The starting design is a 78-residue minibinder that lays a helix and a small sheet against a bacterial ACT domain-containing protein.

Target sequence: MAFTIRKIEVWAGDMRNRPGMLARVLEALETTGAELEFCVARRVTENTSRVFLAPLRTAAQKNAARDVGLLPATGMNTIRIEGPNRPGLGATMNRAIATAGINGRGLTAAAIGRKSVTYIAFKTAEERDAAMKALKKALSSKLGRR

Starting binder: SERERRFREAFETAKSLFRHFGIPLDEEKAKELINKALDNGFASSEPIEIGDYAYILSVFKDAGKFKVAVQMINKSDQ

Predicted starting complex, target first:
């Protein structure tokens, strides 16, 4: 099984720190046919969390996200890596990026279902592009070409 | 029951994700989080600090299923 690496857009927004509030957001997105790979909330204040989710594909899905206060997370410069679900692959990816000398502070996210899906964010597009190159090399040598 | 099946699937996925990152899972905290998500449709953990990184375990309902994600955050970016 091969890896697929591509640029992708993460959506984010601040929401009240209440479980029912975010469940309503997820339900609203579901009505548009959205199929999320991850949804994560991080506390920002005692009463507010920042939510990150992806992917959104269609205009209807993106409009529904905007209606509930989500926007494209500008400045995240994110890649999506899809491949086999195997132990240690996330650690391998992080090591490859570090070995390539990418020292910017990146946000890393992972979602696992039937496959390994990993989202990695970078502070700049240049760091993202360098990381894509390093990952393609590291993941190719780990699994071979075929 | 359906709840028990969803719990087992989410728990196995959480274990798989922590193995993916090569980090230890606090199984009792993961079980608590999964039950919270089954009750409320969504739950994210507080940051779990391991080495230079923090990890957030998340369980969320999507497309009729409960899914699991782990977000790794570089501590220097907090």
């Amino acid at each position: 099984m091969a890896f697929t690496i591509r640029k992708i857009e993460v959506w984010a927004g601040d929401m009240r720190n209440r479980p029912g509030m975010l469940a309503r957001v997820l339900e609203a997105l579901e009505t548009t046919g959205a199929e999320l790979e991850f949804c994560v909330a991080r506390r920002v204040t005692e009463n507010t969390s920042r939510v990150f989710l992806a992917p959104l594909r269609t205009a209807a899905q993106k409009n529904a996200a905007r209606d509930v206060g989500l926007l494209p997370a500008t400045g995240m410069n994110t890649i999506r890596i899809e491949g086999p679900n195997r132990p240690g692959l996330g650690a391998t990816m992080n090591r490859a990026i570090a070995t390539a000398g990418i020292n910017g502070r990146g946000l890393t996210a992972a979602a696992i279902g039937r496959k390994s899906v990993t989202y990695i964010a970078f502070k700049t597009a240049e760091e993202r592009d360098a990381a894509m190159k390093a990952l393609k090399k590291a993941l190719s040598s780990k699994l071979g070409r075929r | 029951s359906e709840r028990e099946r969803r719990f087992r699937e989410a728990f196995e996925t959480a274990k798989s994700l922590f193995r993916h990152f090569g980090i230890p899972l606090d199984e009792e905290k993961a079980k608590e989080l999964i039950n919270k998500a089954l009750d409320n449709g969504f739950a994210s953990s507080e940051p779990i600090e391991i080495g230079d990184y923090a990890y957030i375990l998340s369980v969320f309902k999507d497309a009729g299923k409960f899914k699991v994600a782990v977000q790794m955050i570089n501590k220097s970016d907090q």

Every structure and binding effect here is a computer prediction, not a measurement.

On the binder's helix, His20 nestles against the target's Gly88 to Ala91, where a loop turns into a helix. From the sheet, binder Phe42 covers target Leu22 and Leu26, while binder Ile56, Ser58 and Phe60 follow the target strand from Phe38 to Arg42. Binder Val70 and Met72 make backbone hydrogen bonds to another target strand, at Ala110 and Thr108. Each round modifies the baseline, the best design so far.

Round 1 pairs p.Ile56Glu with p.Val70Met. Ile56 rests on target Val40 and Arg42, and Val70 shares a backbone hydrogen bond with target Ala110. The pair is predicted to be neutral and is not kept. Both new residues only graze the target, and binder Ser44 and Ser58 lose their hydrogen bonds to it. New bonds from binder Tyr53 and Gln71 may compensate.

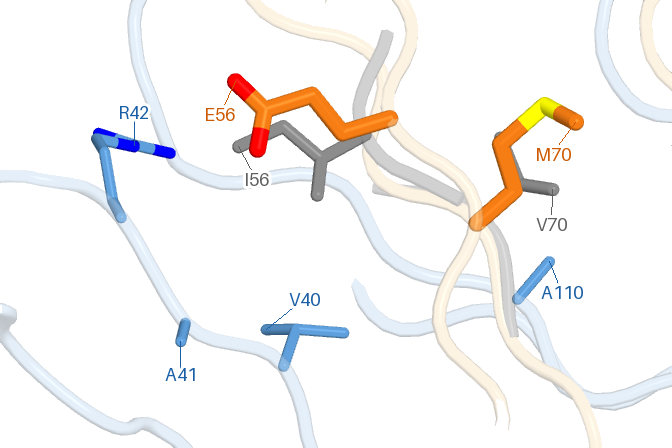
The p.Val70Met and p.Ile56Glu sites near target Val40, Arg42 and Ala110, with old side chains gray, new ones orange and target residues blue. Dashes in these pictures mark polar contacts in a single prediction; a bond that most other predictions lack is treated as absent in the text.

Round 2 tries p.Ile56Val at the same contact with target Val40 and Arg42. It scores level with the baseline, which stands. Valine reaches both partners, suggesting that isoleucine's extra carbon is dispensable.

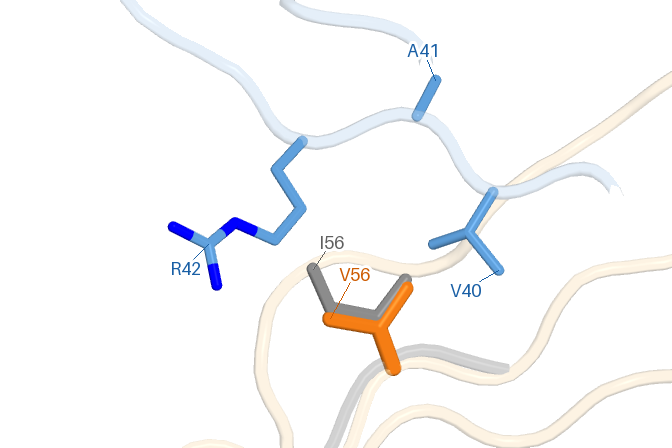
The p.Ile56Val site with target Val40, Ala41 and Arg42.

Round 3 makes p.His20Pro. His20 bonds to the target backbone from Gly88 to Ala91 and to Thr118, and leans on target Leu89, Gly90 and Ile112. Predicted binding is essentially unchanged, and histidine stays. Proline lies against target Asn85 and Leu89 and retains part of the backbone bonding; small gains elsewhere may offset what is lost.

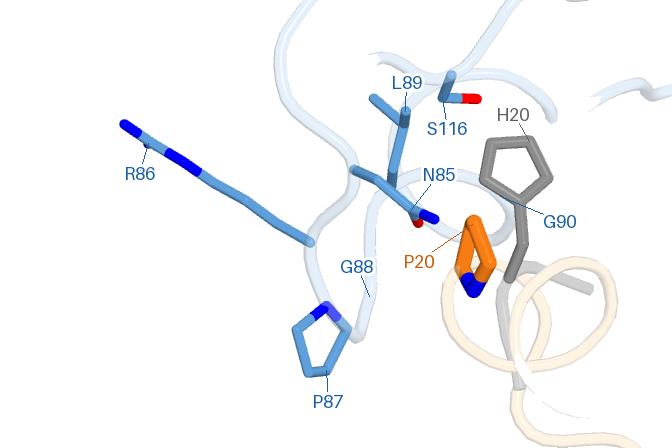
The p.His20Pro site with target Asn85 through Gly90.

Round 4 combines p.Leu17Gln and p.Gln71Arg. Leu17 touches target Ala111 and Ile112, and Gln71 touches target Val40 and Leu107. The variant comes out behind in the prediction and is dropped. Gln17 lies along target Ala109 to Ala111, while Arg71 meets target Val40 and Thr108 and approaches Arg42. Repulsion between the arginines could be responsible, as could a polar amide on a nonpolar patch.

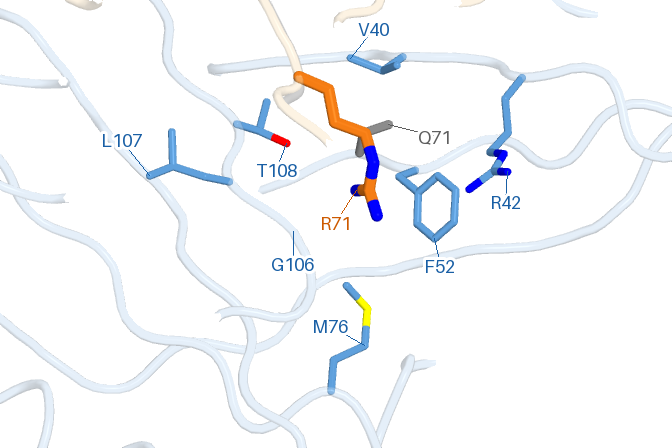
The p.Gln71Arg site with target Val40, Arg42, Leu107 and Thr108.

Round 5 introduces p.Lys61Pro and p.Ala69Lys. Lys61 skims target Leu26, and Ala69 sits against target Phe38. This pair scores far below the baseline and is discarded. The binder can no longer be placed reliably, so there are no new contacts to read. Proline may disrupt its strand, or lysine may not fit the space alanine occupies.

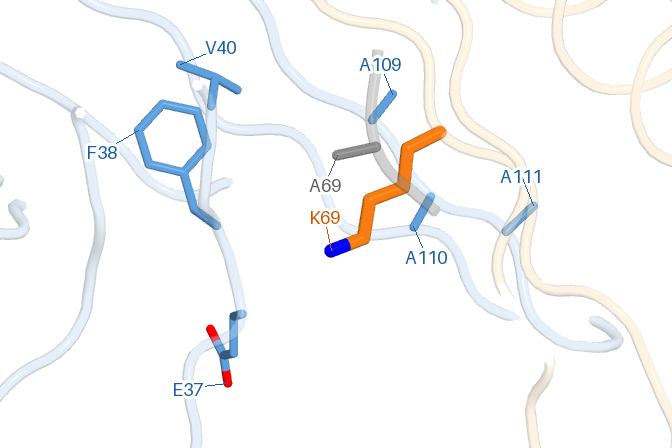
The p.Ala69Lys site with target Glu37, Phe38 and Val40.

Round 6 brings p.Asp62Asn and p.Asn74Pro. Asp62 contacts target Glu35 and Leu36, bonding to the latter's backbone, while Asn74 only brushes target Gly106. The combination is predicted to boost binding and becomes the baseline. Asn62 bonds to the backbones of target Ala34 and Leu36, and Pro74 stays peripheral. Binder Tyr53 and Gln71 gain hydrogen bonds to target Asn94 and Arg42, respectively. Removing a negative charge near target Glu30 and Glu35 plausibly helps, though neither substitution is tested alone.

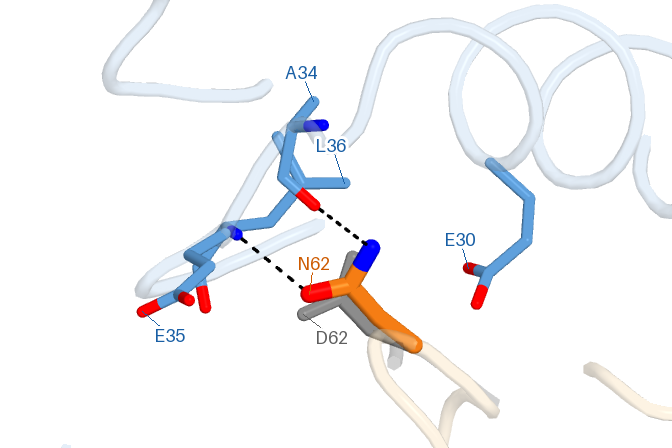
The p.Asp62Asn site with target Glu30, Ala34, Glu35 and Leu36.

Round 7 tests p.Val68Thr with p.Pro74Met. Val68 has only glancing contact with target Ala109 to Ala111, as does Pro74 with target Gly104 to Gly106. The pair is predicted to be strongly deleterious and is set aside. No dependable binding arrangement emerges. Such light contacts do not explain the drop, which may instead reflect a disturbance of the binder strand carrying both residues.

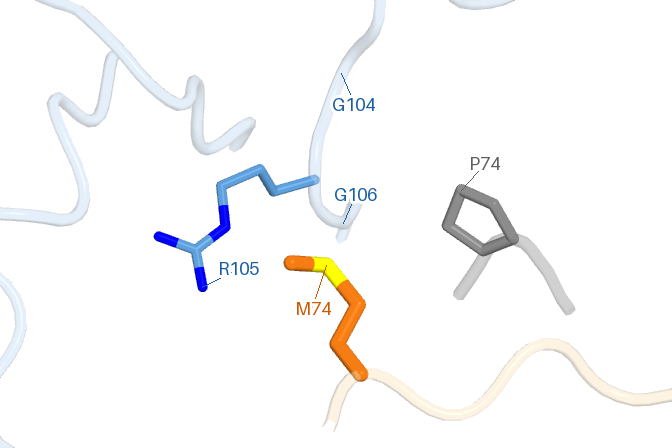
The p.Pro74Met site, overlaid on the earlier design's pose, with target Gly104, Arg105 and Gly106.

Round 8 makes p.Tyr53Gln and p.Phe60Glu. Tyr53 hydrogen-bonds to target Asn94, and Phe60 covers target Leu36, Phe38 and Cys39. In the prediction the variant falls far behind, so both aromatics stay. Neither replacement holds a lasting contact, and binder Arg19 and His20 lose bonds to the target backbone. Trading a ring for a charge on a hydrophobic patch is a likely cost, but cannot be separated from the loss of Tyr53.

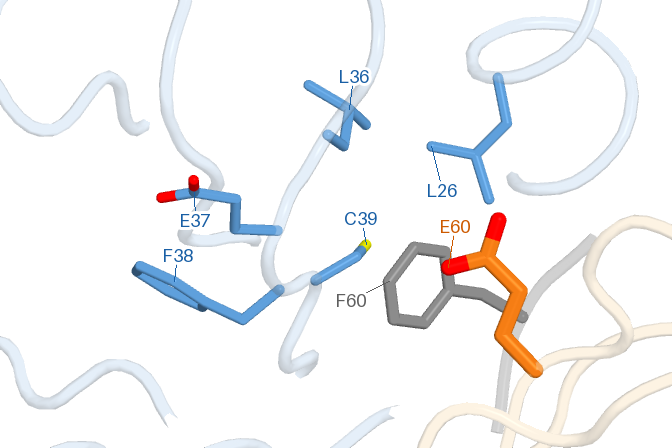
The p.Phe60Glu site with target Leu36, Phe38 and Cys39.

Round 9 tries p.His20Tyr. In this baseline, His20 bonds to the target backbone from Gly88 to Gly90 and touches target Leu89, Gly90 and Ala109. The substitution is computed to be favorable and is carried forward. Tyr20 keeps those partners, adds a backbone bond to target Ala91, and hydrogen-bonds to target Ser116 and Thr118. The longer aromatic side chain appears to fill the site more completely.

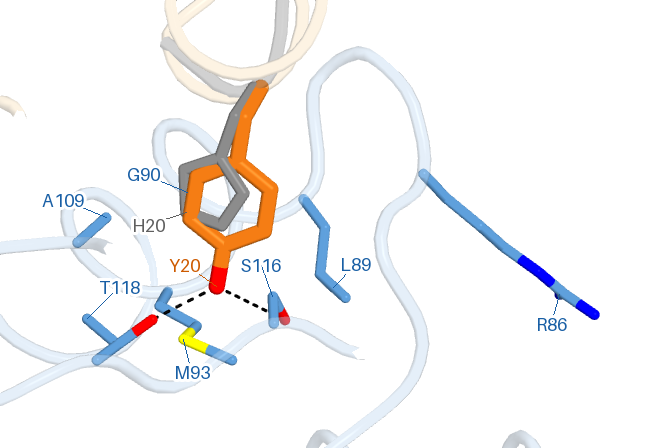
The p.His20Tyr site with target Leu89, Ala109, Ser116 and Thr118.

Round 10 applies p.Phe42Leu to the ring lying over target Leu22, Leu26 and Ala41. The predicted effect is neutral, and the baseline holds. Leu42 keeps both target leucines and exchanges Ala41 for Cys39, so an aliphatic group seems sufficient here.

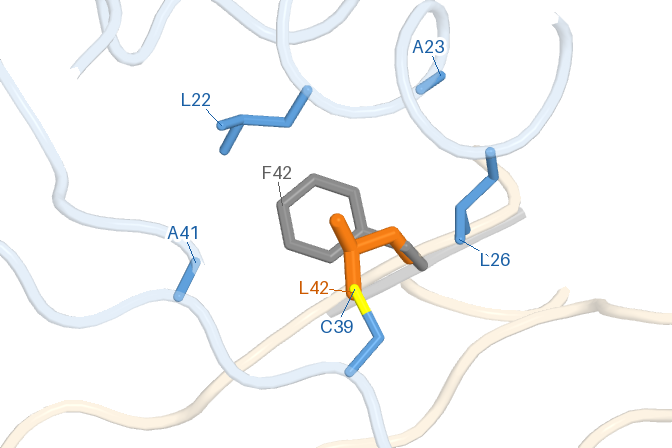
The p.Phe42Leu site with target Leu22, Leu26, Cys39 and Ala41.

Round 11 joins p.Asn62Ser and p.Gln71Phe. Asn62 bonds to target Glu30 and the backbones of Ala34 and Leu36; Gln71 rests on target Val40 and bonds to Arg42 and Thr108. Together they are predicted to diminish binding and are not adopted. Ser62 bonds only to target Leu36, while Phe71 contacts target Val40, Leu107 and Thr108 without hydrogen bonding. Lost polar contacts at either site could account for the decline.

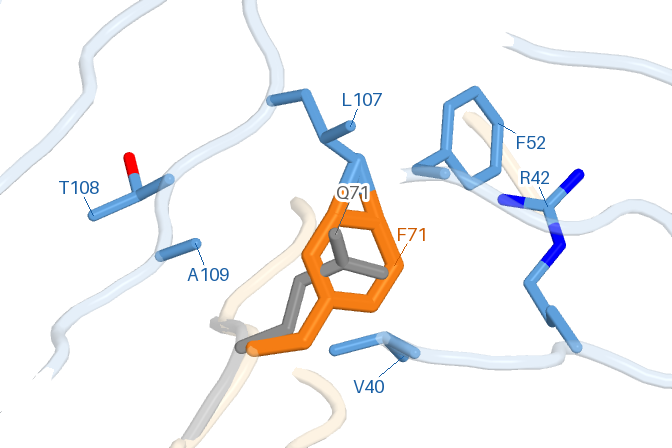
The p.Gln71Phe site with target Val40, Arg42, Leu107 and Thr108.

Round 12 couples p.Tyr20His with p.Ile73Trp. Tyr20 reaches target Ser116 and Thr118, and Ile73 leans on target Arg42. The result scores below the baseline and is dropped. Trp73 still meets target Arg42, but His20 falls short of the serine and threonine. Given round 9, the return to histidine is the likelier cause.

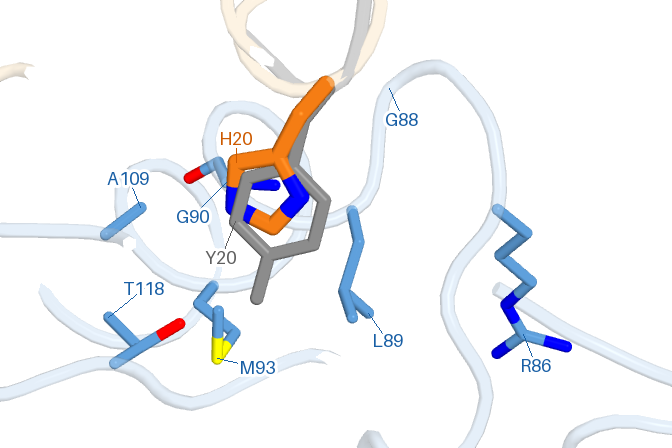
The p.Tyr20His site with target Leu89, Gly90, Ala109 and Thr118.

Round 13 makes p.Tyr20Phe and p.Ile73Tyr, again changing the residues that meet target Ser116, Thr118 and Arg42. The prediction is about even, leaving the baseline in place. Phe20 lacks the hydroxyl's hydrogen bonds but still touches target Ser116 and adds Met93, while Tyr73 stays on target Arg42. This suggests that ring packing at binder position 20 matters more than the hydroxyl.

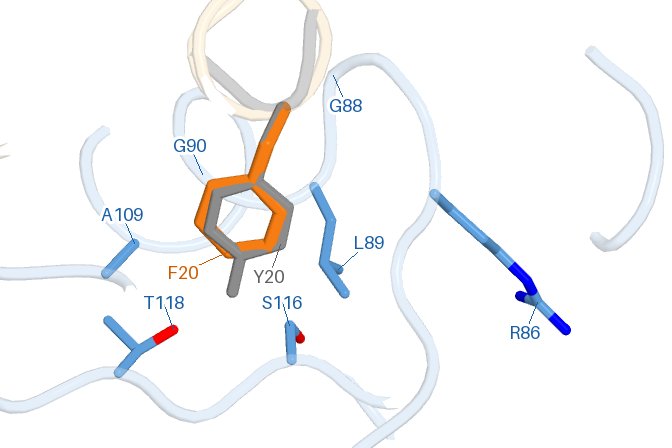
The p.Tyr20Phe site with target Leu89, Ser116 and Thr118.

Round 14 pairs p.Tyr20Phe with p.Lys61Leu. Tyr20 has the contacts just described, and Lys61 scarcely reaches target Leu26. This variant is also predicted to be neutral and is not kept. Phe20 sits as in round 13, and Leu61 remains marginal, supporting the idea that either six-membered ring suits position 20.

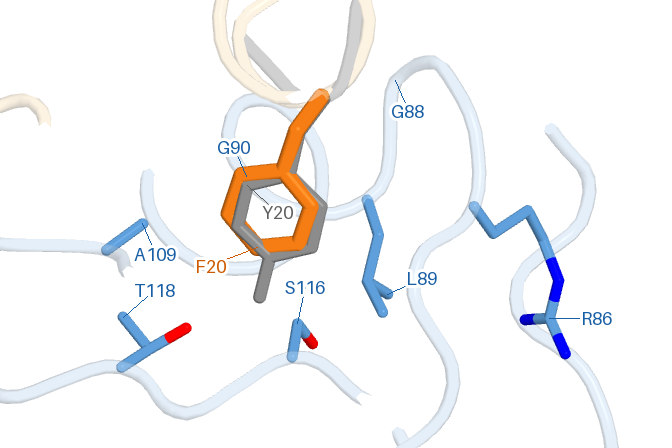
The p.Tyr20Phe site with target Gly88, Gly90, Ala109 and Ser116.

Round 15 tests p.Val70Tyr, where valine now shares its backbone hydrogen bond with target Ala109. The substitution is computed to be highly unfavorable, and valine stays. Tyr70 loses that bond and only grazes target Val40 and Leu107 to Ala109, while binder Tyr53, Gln71 and Met72 also shed contacts. The bulky ring probably keeps the strands from seating closely.

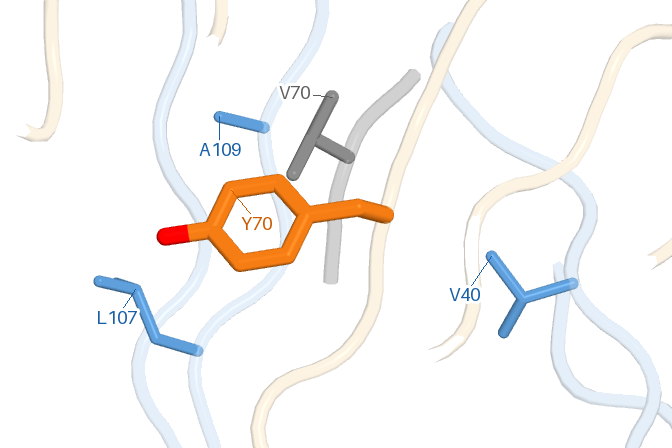
The p.Val70Tyr site with target Val40, Leu107 and Ala109.

Round 16 introduces p.Leu17Tyr, replacing a side chain that lies along target Ala109 to Ala111. It comes out behind in the prediction and is discarded. Tyr17 gains bonds to the backbones of target Ala111 and Ile112, but binder Tyr20 loses its bond to target Ser116, and binder Arg19 leaves target Pro87. The larger residue may nudge the helix out of position.

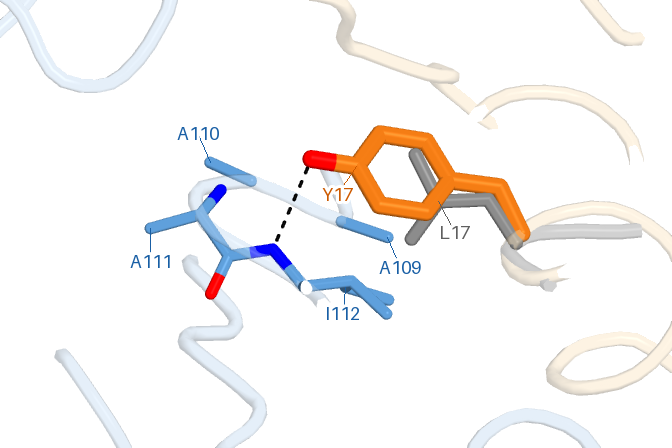
The p.Leu17Tyr site with target Ala109 through Ile112.

Round 17 makes p.Phe42Tyr at the contact with target Leu22, Leu26 and Ala41. It scores on a par with the baseline, which is retained. Tyr42 keeps these partners, adds target Cys39 and bonds to the backbone of target Ala41. The new bond may merely repay the cost of taking the hydroxyl out of water.

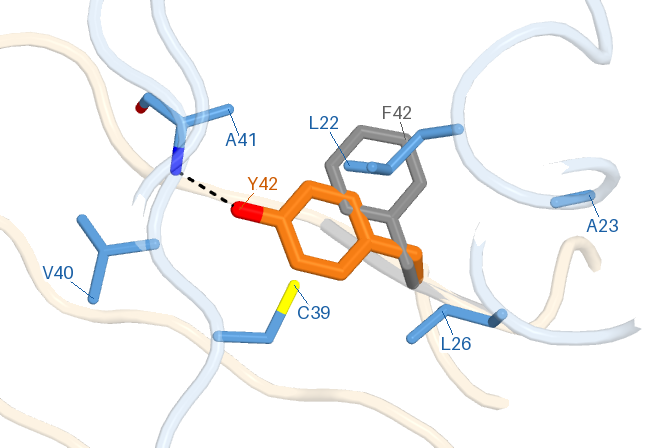
The p.Phe42Tyr site with target Leu22, Leu26, Cys39 and Ala41.

Round 18 tries p.Val70Ile at the backbone pairing with target Ala109. Predicted binding hardly moves, and valine remains. Ile70 preserves the bond, probably because it shares valine's compact, beta-branched shape, which suits a strand.

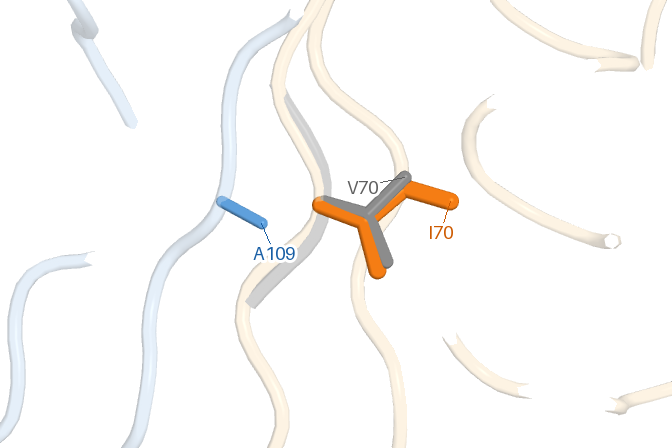
The p.Val70Ile site with target Ala109.

Round 19 combines p.Phe42Ile and p.Asp77Asn. Phe42 covers target Leu22, Leu26 and Ala41, while Asp77 brushes target Gly104 and Arg105. The pair is computed to be neutral and is not adopted. Ile42 meets both target leucines and Cys39, and Asn77 stays at the fringe, so the hydrophobic cover appears to survive.

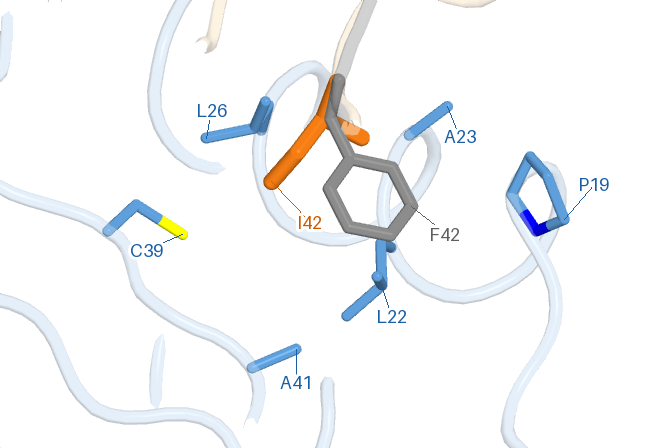
The p.Phe42Ile site with target Leu22, Leu26, Cys39 and Ala41.

The best design overall comes from round 9 and carries p.His20Tyr, p.Asp62Asn and p.Asn74Pro. It scores far above the starting design in the prediction, and its interface is modelled with confidence.

Final binder: SERERRFREAFETAKSLFRYFGIPLDEEKAKELINKALDNGFASSEPIEIGDYAYILSVFKNAGKFKVAVQMIPKSDQ

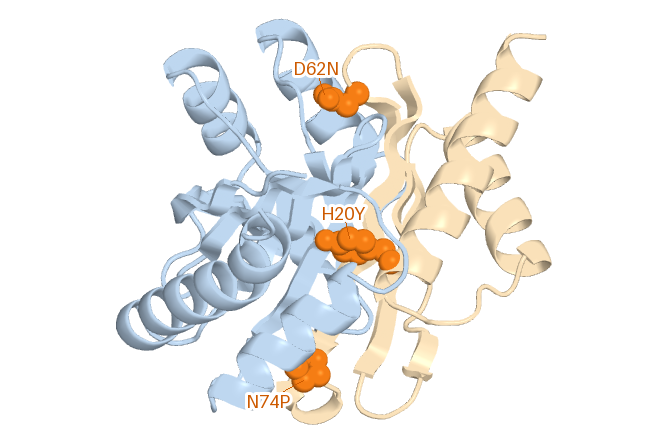
The final complex, with the target pale blue, the binder pale orange and side chains that differ from the start as orange spheres.

Against this target, the predictions favor a six-membered aromatic ring at binder position 20, beside target Leu89, Gly90, Ala109 and Ser116. Tyrosine there is the only substitution predicted to help on its own, and phenylalanine appears comparable. They also favor valine or isoleucine at binder position 70, preserving the backbone pairing of binder residues 70 and 72 with target Ala109 and Leu107, and leucine over tyrosine at binder position 17. Binder position 42 accepts varied hydrophobic or aromatic side chains over target Leu22 and Leu26, and binder position 56 takes valine as readily as isoleucine.

Paired substitutions give less certain support for keeping binder Phe60 and a small Ala69 against target Phe38, and binder Tyr53 by target Asn94. They likewise point to neutral, hydrogen-bonding amides at binder positions 62 and 71, facing the target's acidic Glu30 region and its Arg42, respectively, and to retaining binder Val68 and Pro74. The predictions argue most clearly against a bulky ring at binder position 70. More tentatively, they disfavor charges at binder positions 60 and 69, a positive charge beside target Arg42, and proline in the strand at binder position 61.